# Minibinder design against a Deltaproteobacteria bacterium YkgJ family cysteine cluster protein

Target sequence: MLSLEYIIERYEHLIKKADKTFEETAEKYKEYVRCVLHCADCCHAMFGLFLIEAYYIKNKFDKLDPEVQRAALERAKSADVTLKEIEKKLRAEREKSENTAEQSLSMMRVRCPLLDDNDECILYEYRPLTCRVYGIPTSIHGKAHVCNKSAFKPGSYYPVYNLDEAYQELYYLSRQLLSWEAGKELDKASLLISMSKCISTPTDQLLAEVFK

Starting binder sequence: DETYRVIAFAEFLKKSAKPSKSEEEYEEISELVEEIQKVVSDEDGSWEKAGVLLQKLFFVLSAKPPN

In silico complex, binder last:
Amino acid sequence: MLSLEYIIERYEHLIKKADKTFEETAEKYKEYVRCVLHCADCCHAMFGLFLIEAYYIKNKFDKLDPEVQRAALERAKSADVTLKEIEKKLRAEREKSENTAEQSLSMMRVRCPLLDDNDECILYEYRPLTCRVYGIPTSIHGKAHVCNKSAFKPGSYYPVYNLDEAYQELYYLSRQLLSWEAGKELDKASLLISMSKCISTPTDQLLAEVFK
Amino acid sequence: DETYRVIAFAEFLKKSAKPSKSEEEYEEISELVEEIQKVVSDEDGSWEKAGVLLQKLFFVLSAKPPN
């Protein structure tokens, strides 16, 4: 049985490795990497959190200044409203059969509760994995992808960060976290948690519940 | 019930992406959606890969190939 400390150390190793890859790519390909202070494009994407990420972030969130916590929780309420509007739209589309795709995709952007009014992440050091590598070329489904804001040129070969492997490791660490809690429902390690639910839910409840 | 919601959500995202994505990108999205639907429809469905596949889908919807 793995200890909680070991699981957390493995997670910290994974995100430090991702940061190192970002730093190496940003240094070698400076003219192509366009991640600047206050660029918050990835903070409006619908990325979820694996349980290990949510657990880690919640523990750090709880140590923030109470005023910072309250502001983030208010932003989480706004994010929940947006998510509920998306659910209502999904139900409506199921009833109507559909061709409203264009508007619907733009409505799929939800501002992260951790993004403050200055477009700065209040837990920047503790960001989940995807946020750390969004600005460099990544491999998903065996294919390279880049941020819309990057200047990486088509037809050139760049080093890529393997997101397939990273997401599989996050799933694996999430299974081990559930096993440490003596969880019986290891399949719940595959479920994603919204940032809003992460910061709004007590840590013990996160380990006992999954996204839906 | 959760299976039905995930299938419908994945299909909605695929349809929503079609106008703004190239044919190659749409094929990649369609493959991911098919994988998600298979994983969540499995009667013995562990849902083992569901979150991994959904996260990949979210990423592909947000990013683009370097072409």

All structures and binding outcomes described here were computed predictions, not measurements.

## 1. V52->R and S62->F

V52->R and S62->F in the binder left predicted binding about as it was. In helix 3, R52 kept valine's contacts with target F50, Y167 and Y171 and added Q168. F62 reached target A45, M46, M108 and R109 but gave up a backbone hydrogen bond to N148, so gains and losses may have cancelled. The starting design remained the parent sequence.

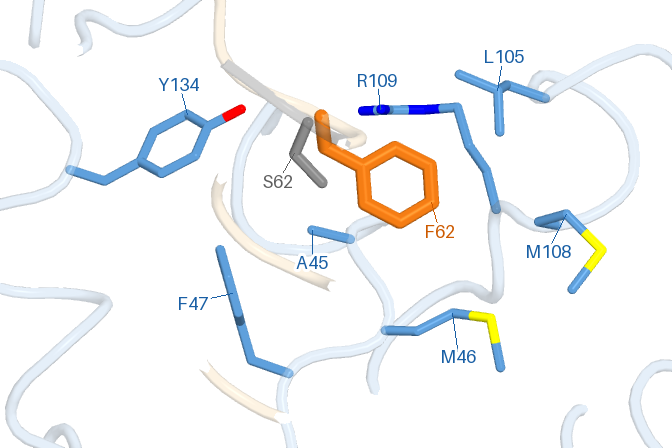
S62->F, with the old side chain in gray, the new one in orange, and target residues including M46, M108, R109 and Y134 in blue. Throughout, dashed lines are the polar contacts of just the one model drawn; the text follows the consensus of the predictions, so the two can differ.

## 2. E2->M and A17->E

When E2->M and A17->E were modeled, the complex was destabilized. Both helix 1 positions had been peripheral, with E2 grazing target K212 and A17 grazing target L105. The candidate could not be placed reliably on the target, which such slight contacts do not explain, and it was dropped.

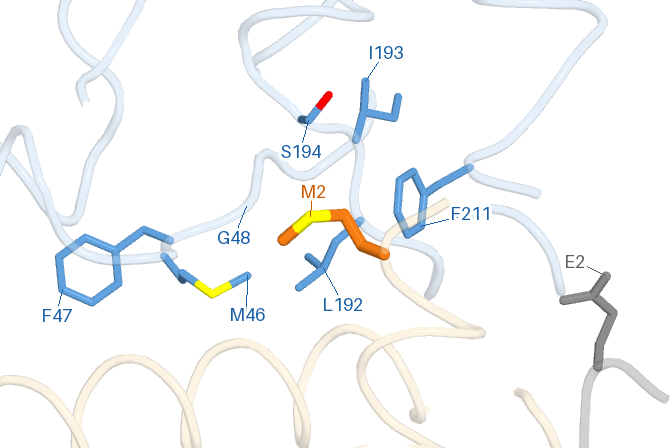
E2->M, overlaid on the parent's pose, with target F47, L192 and F211.

## 3. E28->D and K64->G

E28->D and K64->G moved predicted binding essentially nowhere. The shorter D28 in helix 2 traded a hydrogen bond to target H145 for a salt bridge with K143. In the binder's C-terminal loop, G64 lost contact with target N148 but kept the backbone hydrogen bond to V146, which needs no side chain. Neither substitution was kept.

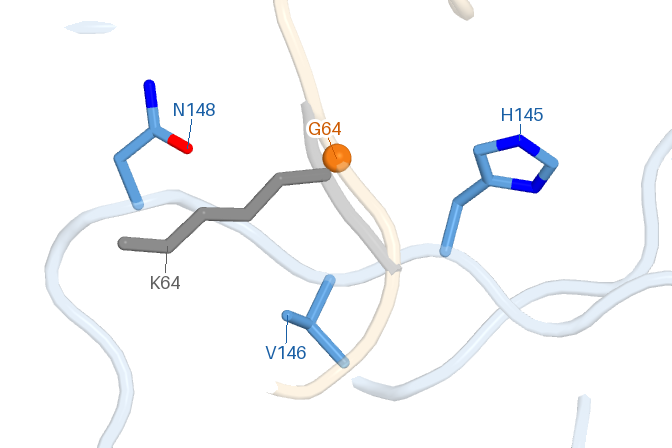
K64->G with target H145, V146 and N148.

## 4. L54->V and S62->P

L54->V and S62->P, placed in the parent sequence, appeared strongly unfavorable to predicted binding. In helix 3, L54 had brushed target L192, while the S62 backbone had hydrogen-bonded to target Y134 and N148. The candidate had no dependable binding mode and was discarded. Branched valine and rigid proline may together have strained the helix, but their effects were not separated.

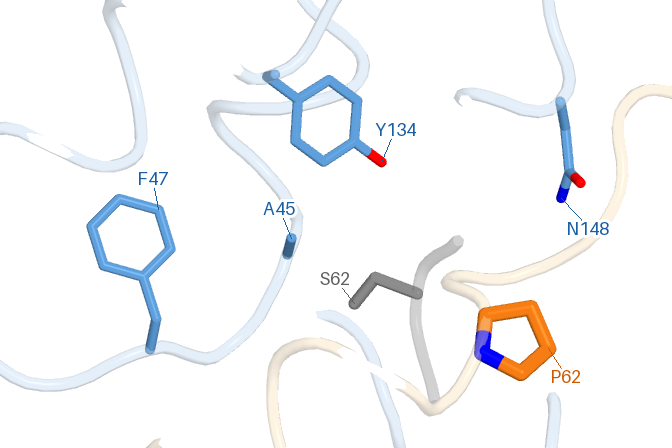
S62->P with target A45, F47, Y134 and N148.

## 5. S20->P and E35->G

Predicted affinity after S20->P and E35->G stood below that of the parent sequence, which was retained. S20 in helix 1 had made only marginal contact with target L105, and E35 in helix 2 had hydrogen-bonded to target H141. The candidate's placement was uncertain. Glycine cannot make a side-chain hydrogen bond, and either new residue could have unsettled its helix.

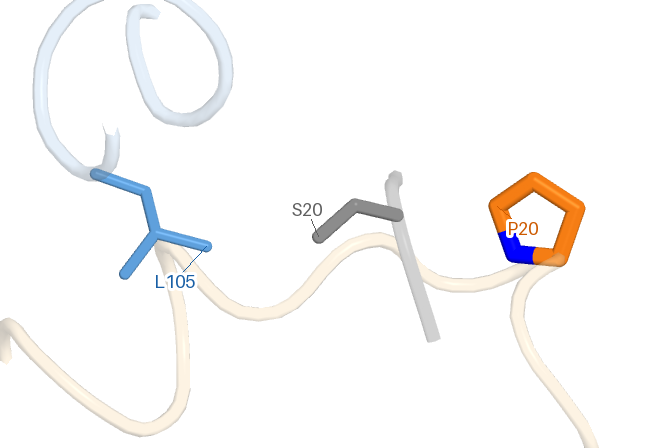
S20->P, overlaid on the parent's pose, with target L105.

## 6. G51->A

Introduced into helix 3, G51->A was a neutral change for predicted binding. Glycine's backbone hydrogen bond with target S190 gave way to alanine packing against target L191. There seemed to be room for a methyl group but no net benefit, and it was not adopted.

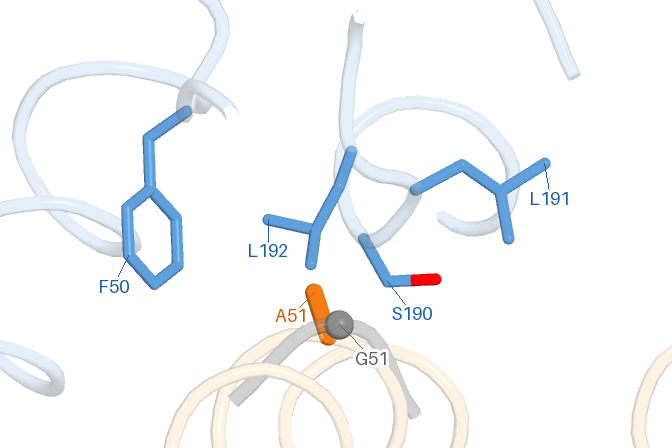
G51->A with target F50, S190, L191 and L192.

## 7. S62->N

S62->N at the end of binder helix 3 left predicted binding roughly unchanged. Asparagine preserved the backbone hydrogen bonds to target Y134 and N148, packed against A45 instead of Y134, and added a hydrogen bond to R109. That bond may only have repaid the cost of shedding water. The parent sequence stayed.

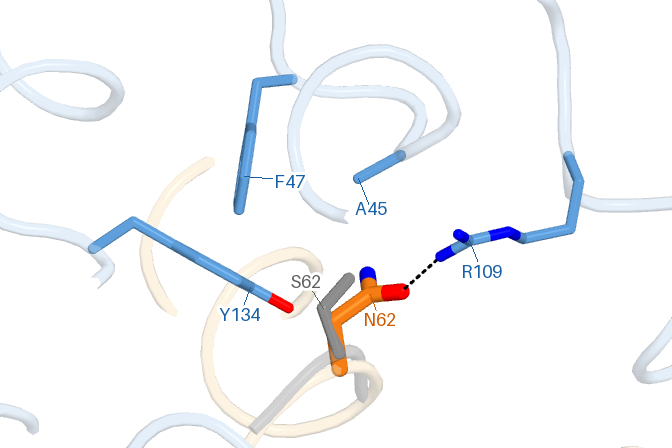
S62->N with target A45, F47, R109 and Y134.

## 8. E35->N and G51->M

Modeling E35->N and G51->M gave a less stable complex. N35 lost the hydrogen bond to target H141. M51 lay against target L191 and L192, but binder W47 lost its bond to target S190, and binder V52 left target F50. Methionine's bulk may have displaced helix 3, though the loss at position 35 could equally be responsible. Both were dropped.

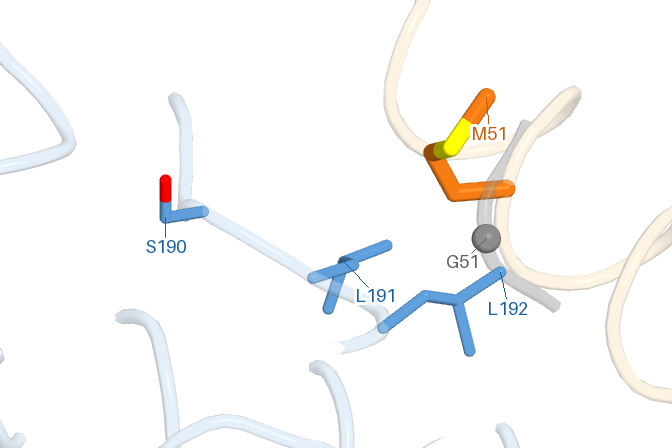
G51->M with target S190, L191 and L192.

## 9. Y4->E and Q55->W

Y4->E and Q55->W pushed predicted binding sharply downward. Y4 in helix 1 had rested on target R94. Q55 in helix 3 had nestled among target F47, F50, Y167 and L192 while hydrogen-bonding to the G48 backbone. Tryptophan was probably too large for that site, although losing the tyrosine may have contributed. No credible bound arrangement emerged, and the candidate was set aside.

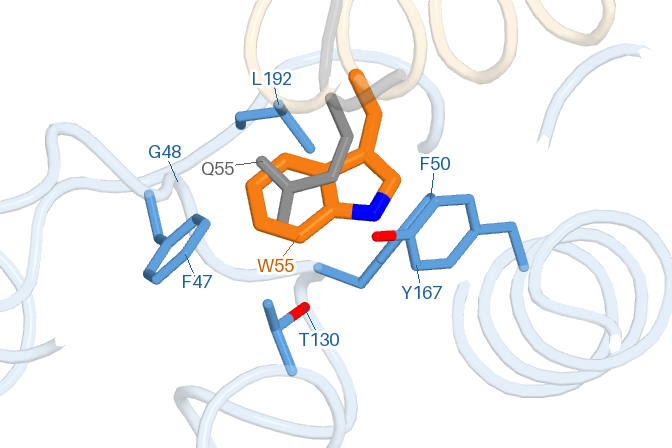
Q55->W with target F47, G48, F50, Y167 and L192.

## 10. K56->R and A63->K

In the parent sequence, K56->R and A63->K seemed unfavorable to modeled binding. R56 in helix 3 retained the salt bridge with target D164 but no longer packed against it. K63 in the loop pressed on target H145 and V146, which alanine had only skimmed. Binder F59 also lost contact with target Y134, suggesting that the larger side chains disturbed the fit nearby. Neither was kept.

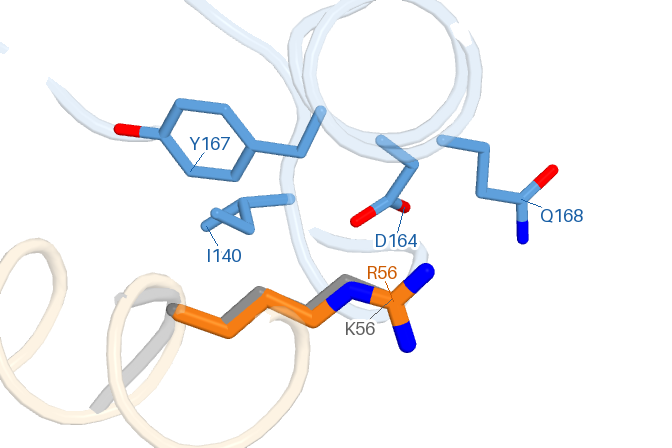
K56->R with target I140, D164, Y167 and Q168.

## 11. E2->Q and K15->Q

Computed affinity after E2->Q and K15->Q was about level with that of the parent sequence, which stayed in place. Binder position 2 exchanged a glancing contact with target K212 for one with F211, and position 15 still just reached target A101. These helix 1 charges apparently mattered little.

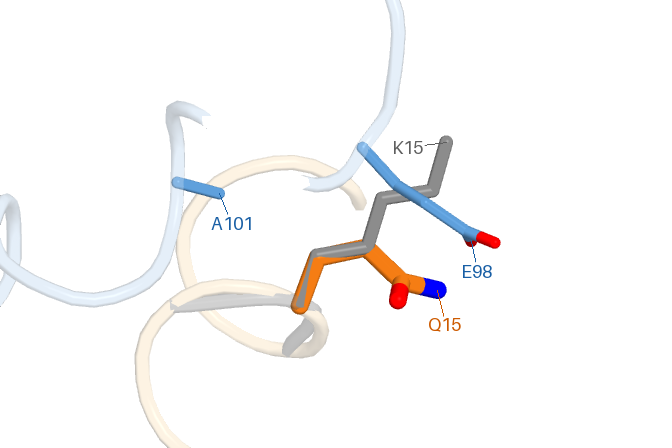
K15->Q with target E98 and A101.

## 12. K15->N and K64->R

Introduced together, K15->N and K64->R were an improvement for predicted binding. N15 remained peripheral, near target N99 and A101. R64 kept the backbone bond to target V146 and the contact with N148, and now also packed against V146 and hydrogen-bonded to the S150 backbone. Arginine's guanidinium group suits exposed backbone carbonyls, making it the likelier contributor, though it was not tested alone. This candidate became the parent sequence.

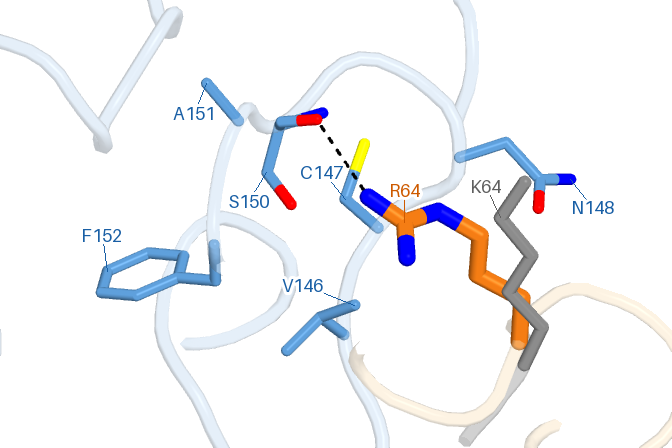
K64->R with target V146, N148, S150 and F152.

## 13. F59->H and P65->N

F59->H and P65->N in the binder strengthened predicted binding. F59 in helix 3 had filled a largely hydrophobic target pocket including F47, Y134, T138, I140 and L163. H59 kept most of that packing and hydrogen-bonded to target T138, so a polar ring may better suit a pocket containing a hydroxyl. N65 in the loop only grazed target A144, but an effect of removing proline could not be excluded. Both substitutions were carried forward.

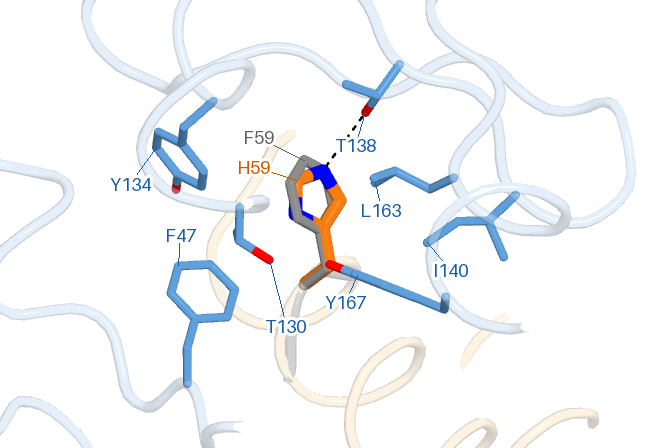
F59->H with target F47, Y134, T138, I140 and L163.

## 14. E28->A and E48->I

When E28->A and E48->I were modeled, the complex lost stability. A28 gave up the packing and hydrogen bond with target H145 and hardly reached K143. I48 in helix 3 touched target Y171 and L186 but could not reproduce glutamate's hydrogen bond to Y171. The added hydrophobic contact apparently did not offset the polar losses, and the parent sequence was retained.

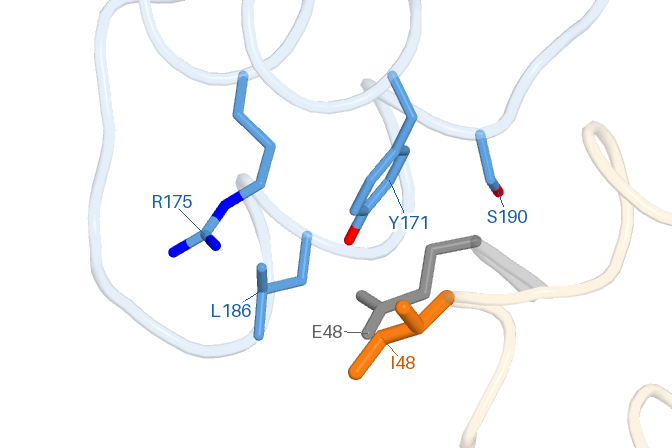
E48->I with target Y171, R175, L186 and S190.

## 15. F12->E and A17->R

F12->E and A17->R drove predicted binding downward. In helix 1, F12 had packed against target L90, Q103 and M108, whereas E12 contacted L90 and R94. A17 had by now settled against target L105, a contact that R17 lost. Charged side chains probably suited this mostly nonpolar patch poorly, and neither was kept.

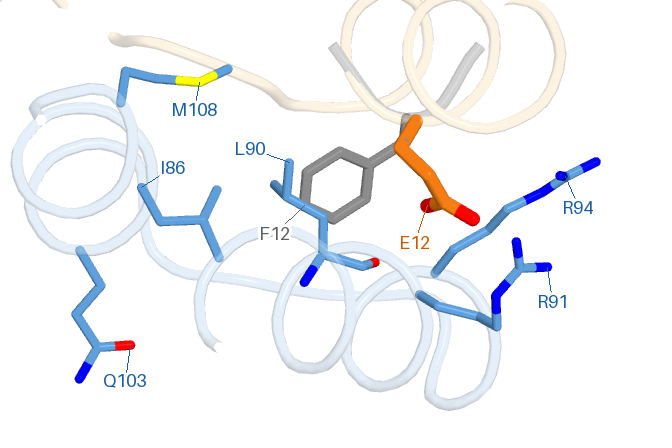
F12->E with target L90, R94, Q103 and M108.

## 16. E2->W

E2->W, placed in the parent sequence, seemed inconsequential for predicted binding. Neither glutamate nor tryptophan held a lasting target contact from the start of helix 1, so the large ring presumably had nothing to bury itself against. It was not adopted.

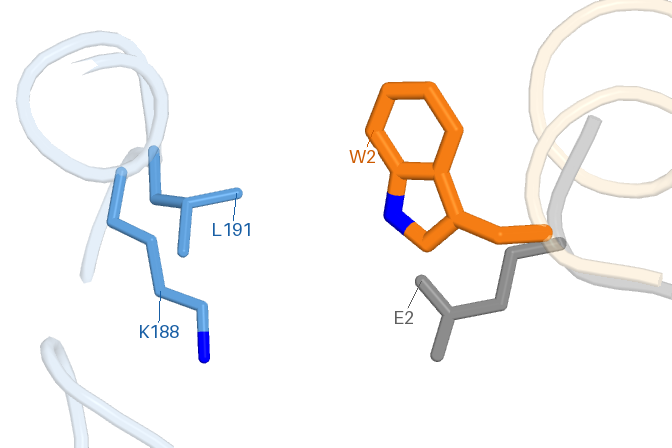
E2->W with target K188 and L191.

## 17. P66->I

Predicted affinity after P66->I stood above that of the parent sequence. In the C-terminal loop, proline had touched target A144 and V146. Isoleucine extended this packing to target P137 and Y158 and formed backbone hydrogen bonds with A144 and G155. The gain plausibly came from both the larger hydrophobic side chain and the backbone NH that proline lacks. The substitution was carried forward.

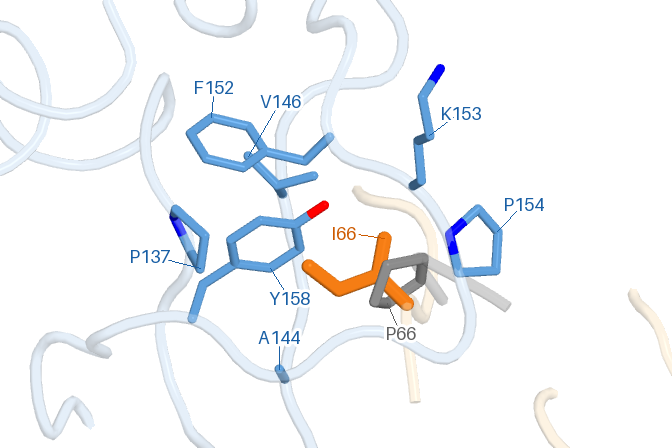
P66->I with target P137, A144, V146 and Y158.

## 18. E24->D and S62->P

Introduced into this binder, E24->D and S62->P were neutral for predicted binding. D24 in helix 2, like glutamate, only skimmed target K143. P62 lost the backbone hydrogen bonds to target Y134 and N148 without evident cost. The contrast with candidate 4 suggests either that L54->V drove that loss or that the substitutions adopted since had made proline tolerable. The parent sequence was unchanged.

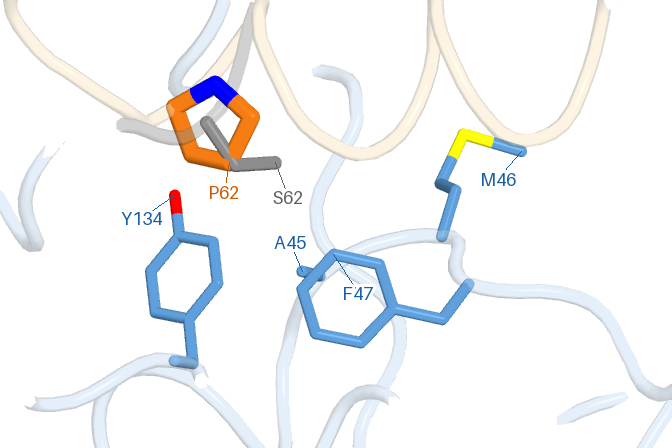
S62->P with target A45, M46, F47 and Y134.

## What the predictions favor for this target

The best design was candidate 17, which carried K15->N, F59->H, K64->R, P65->N and P66->I and was predicted to bind far better than the starting design.

Final binder sequence: DETYRVIAFAEFLKNSAKPSKSEEEYEEISELVEEIQKVVSDEDGSWEKAGVLLQKLFHVLSARNIN

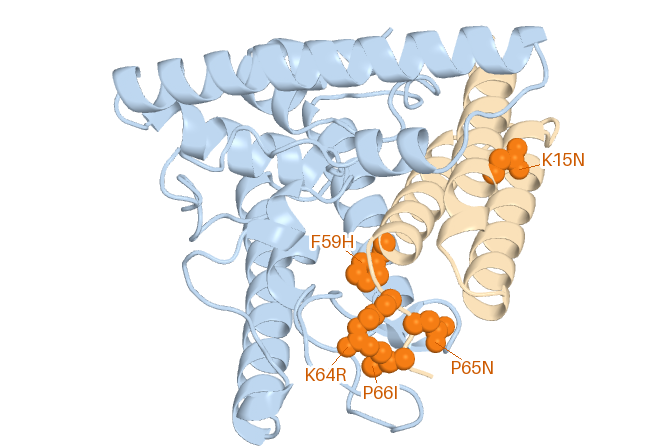
The whole final complex, with the target in pale blue, the binder in pale orange, and side chains that differ from the start as orange spheres.

Binder helix 3 carried the core of the modeled interface. The predictions favor glutamine at 55, bonded to the target G48 backbone, and a ring at 59, where histidine could also bond to target T138. Around them sat hydrophobic V52 against target F50, Y167 and Y171, and F58 against target M46, F47 and L192. Charged binder residues lined the edges, with K56 paired to target D164, E48 to target R175, and E28 to target H145.

In the binder's C-terminal loop, the predictions favor backbone pairing with target A144 and V146, supported by arginine at 64 and a hydrophobic residue with a free backbone NH at 66. Only P66->I was shown to help on its own. On helix 1, they favor keeping F9, F12 and L13 nonpolar against the target patch formed by M46, L90 and M108.

The predictions argue against bulk at binder positions 51 and 55, charge at 12 and 17, larger residues at 56 and 63, and loss of the acids at 28, 35 and 48. Valine at 54 and proline at 20 are also suspect, although all of these cautions rest on paired substitutions. Changes at binder positions 2 and 62 offered no predicted gain, even when they added contacts.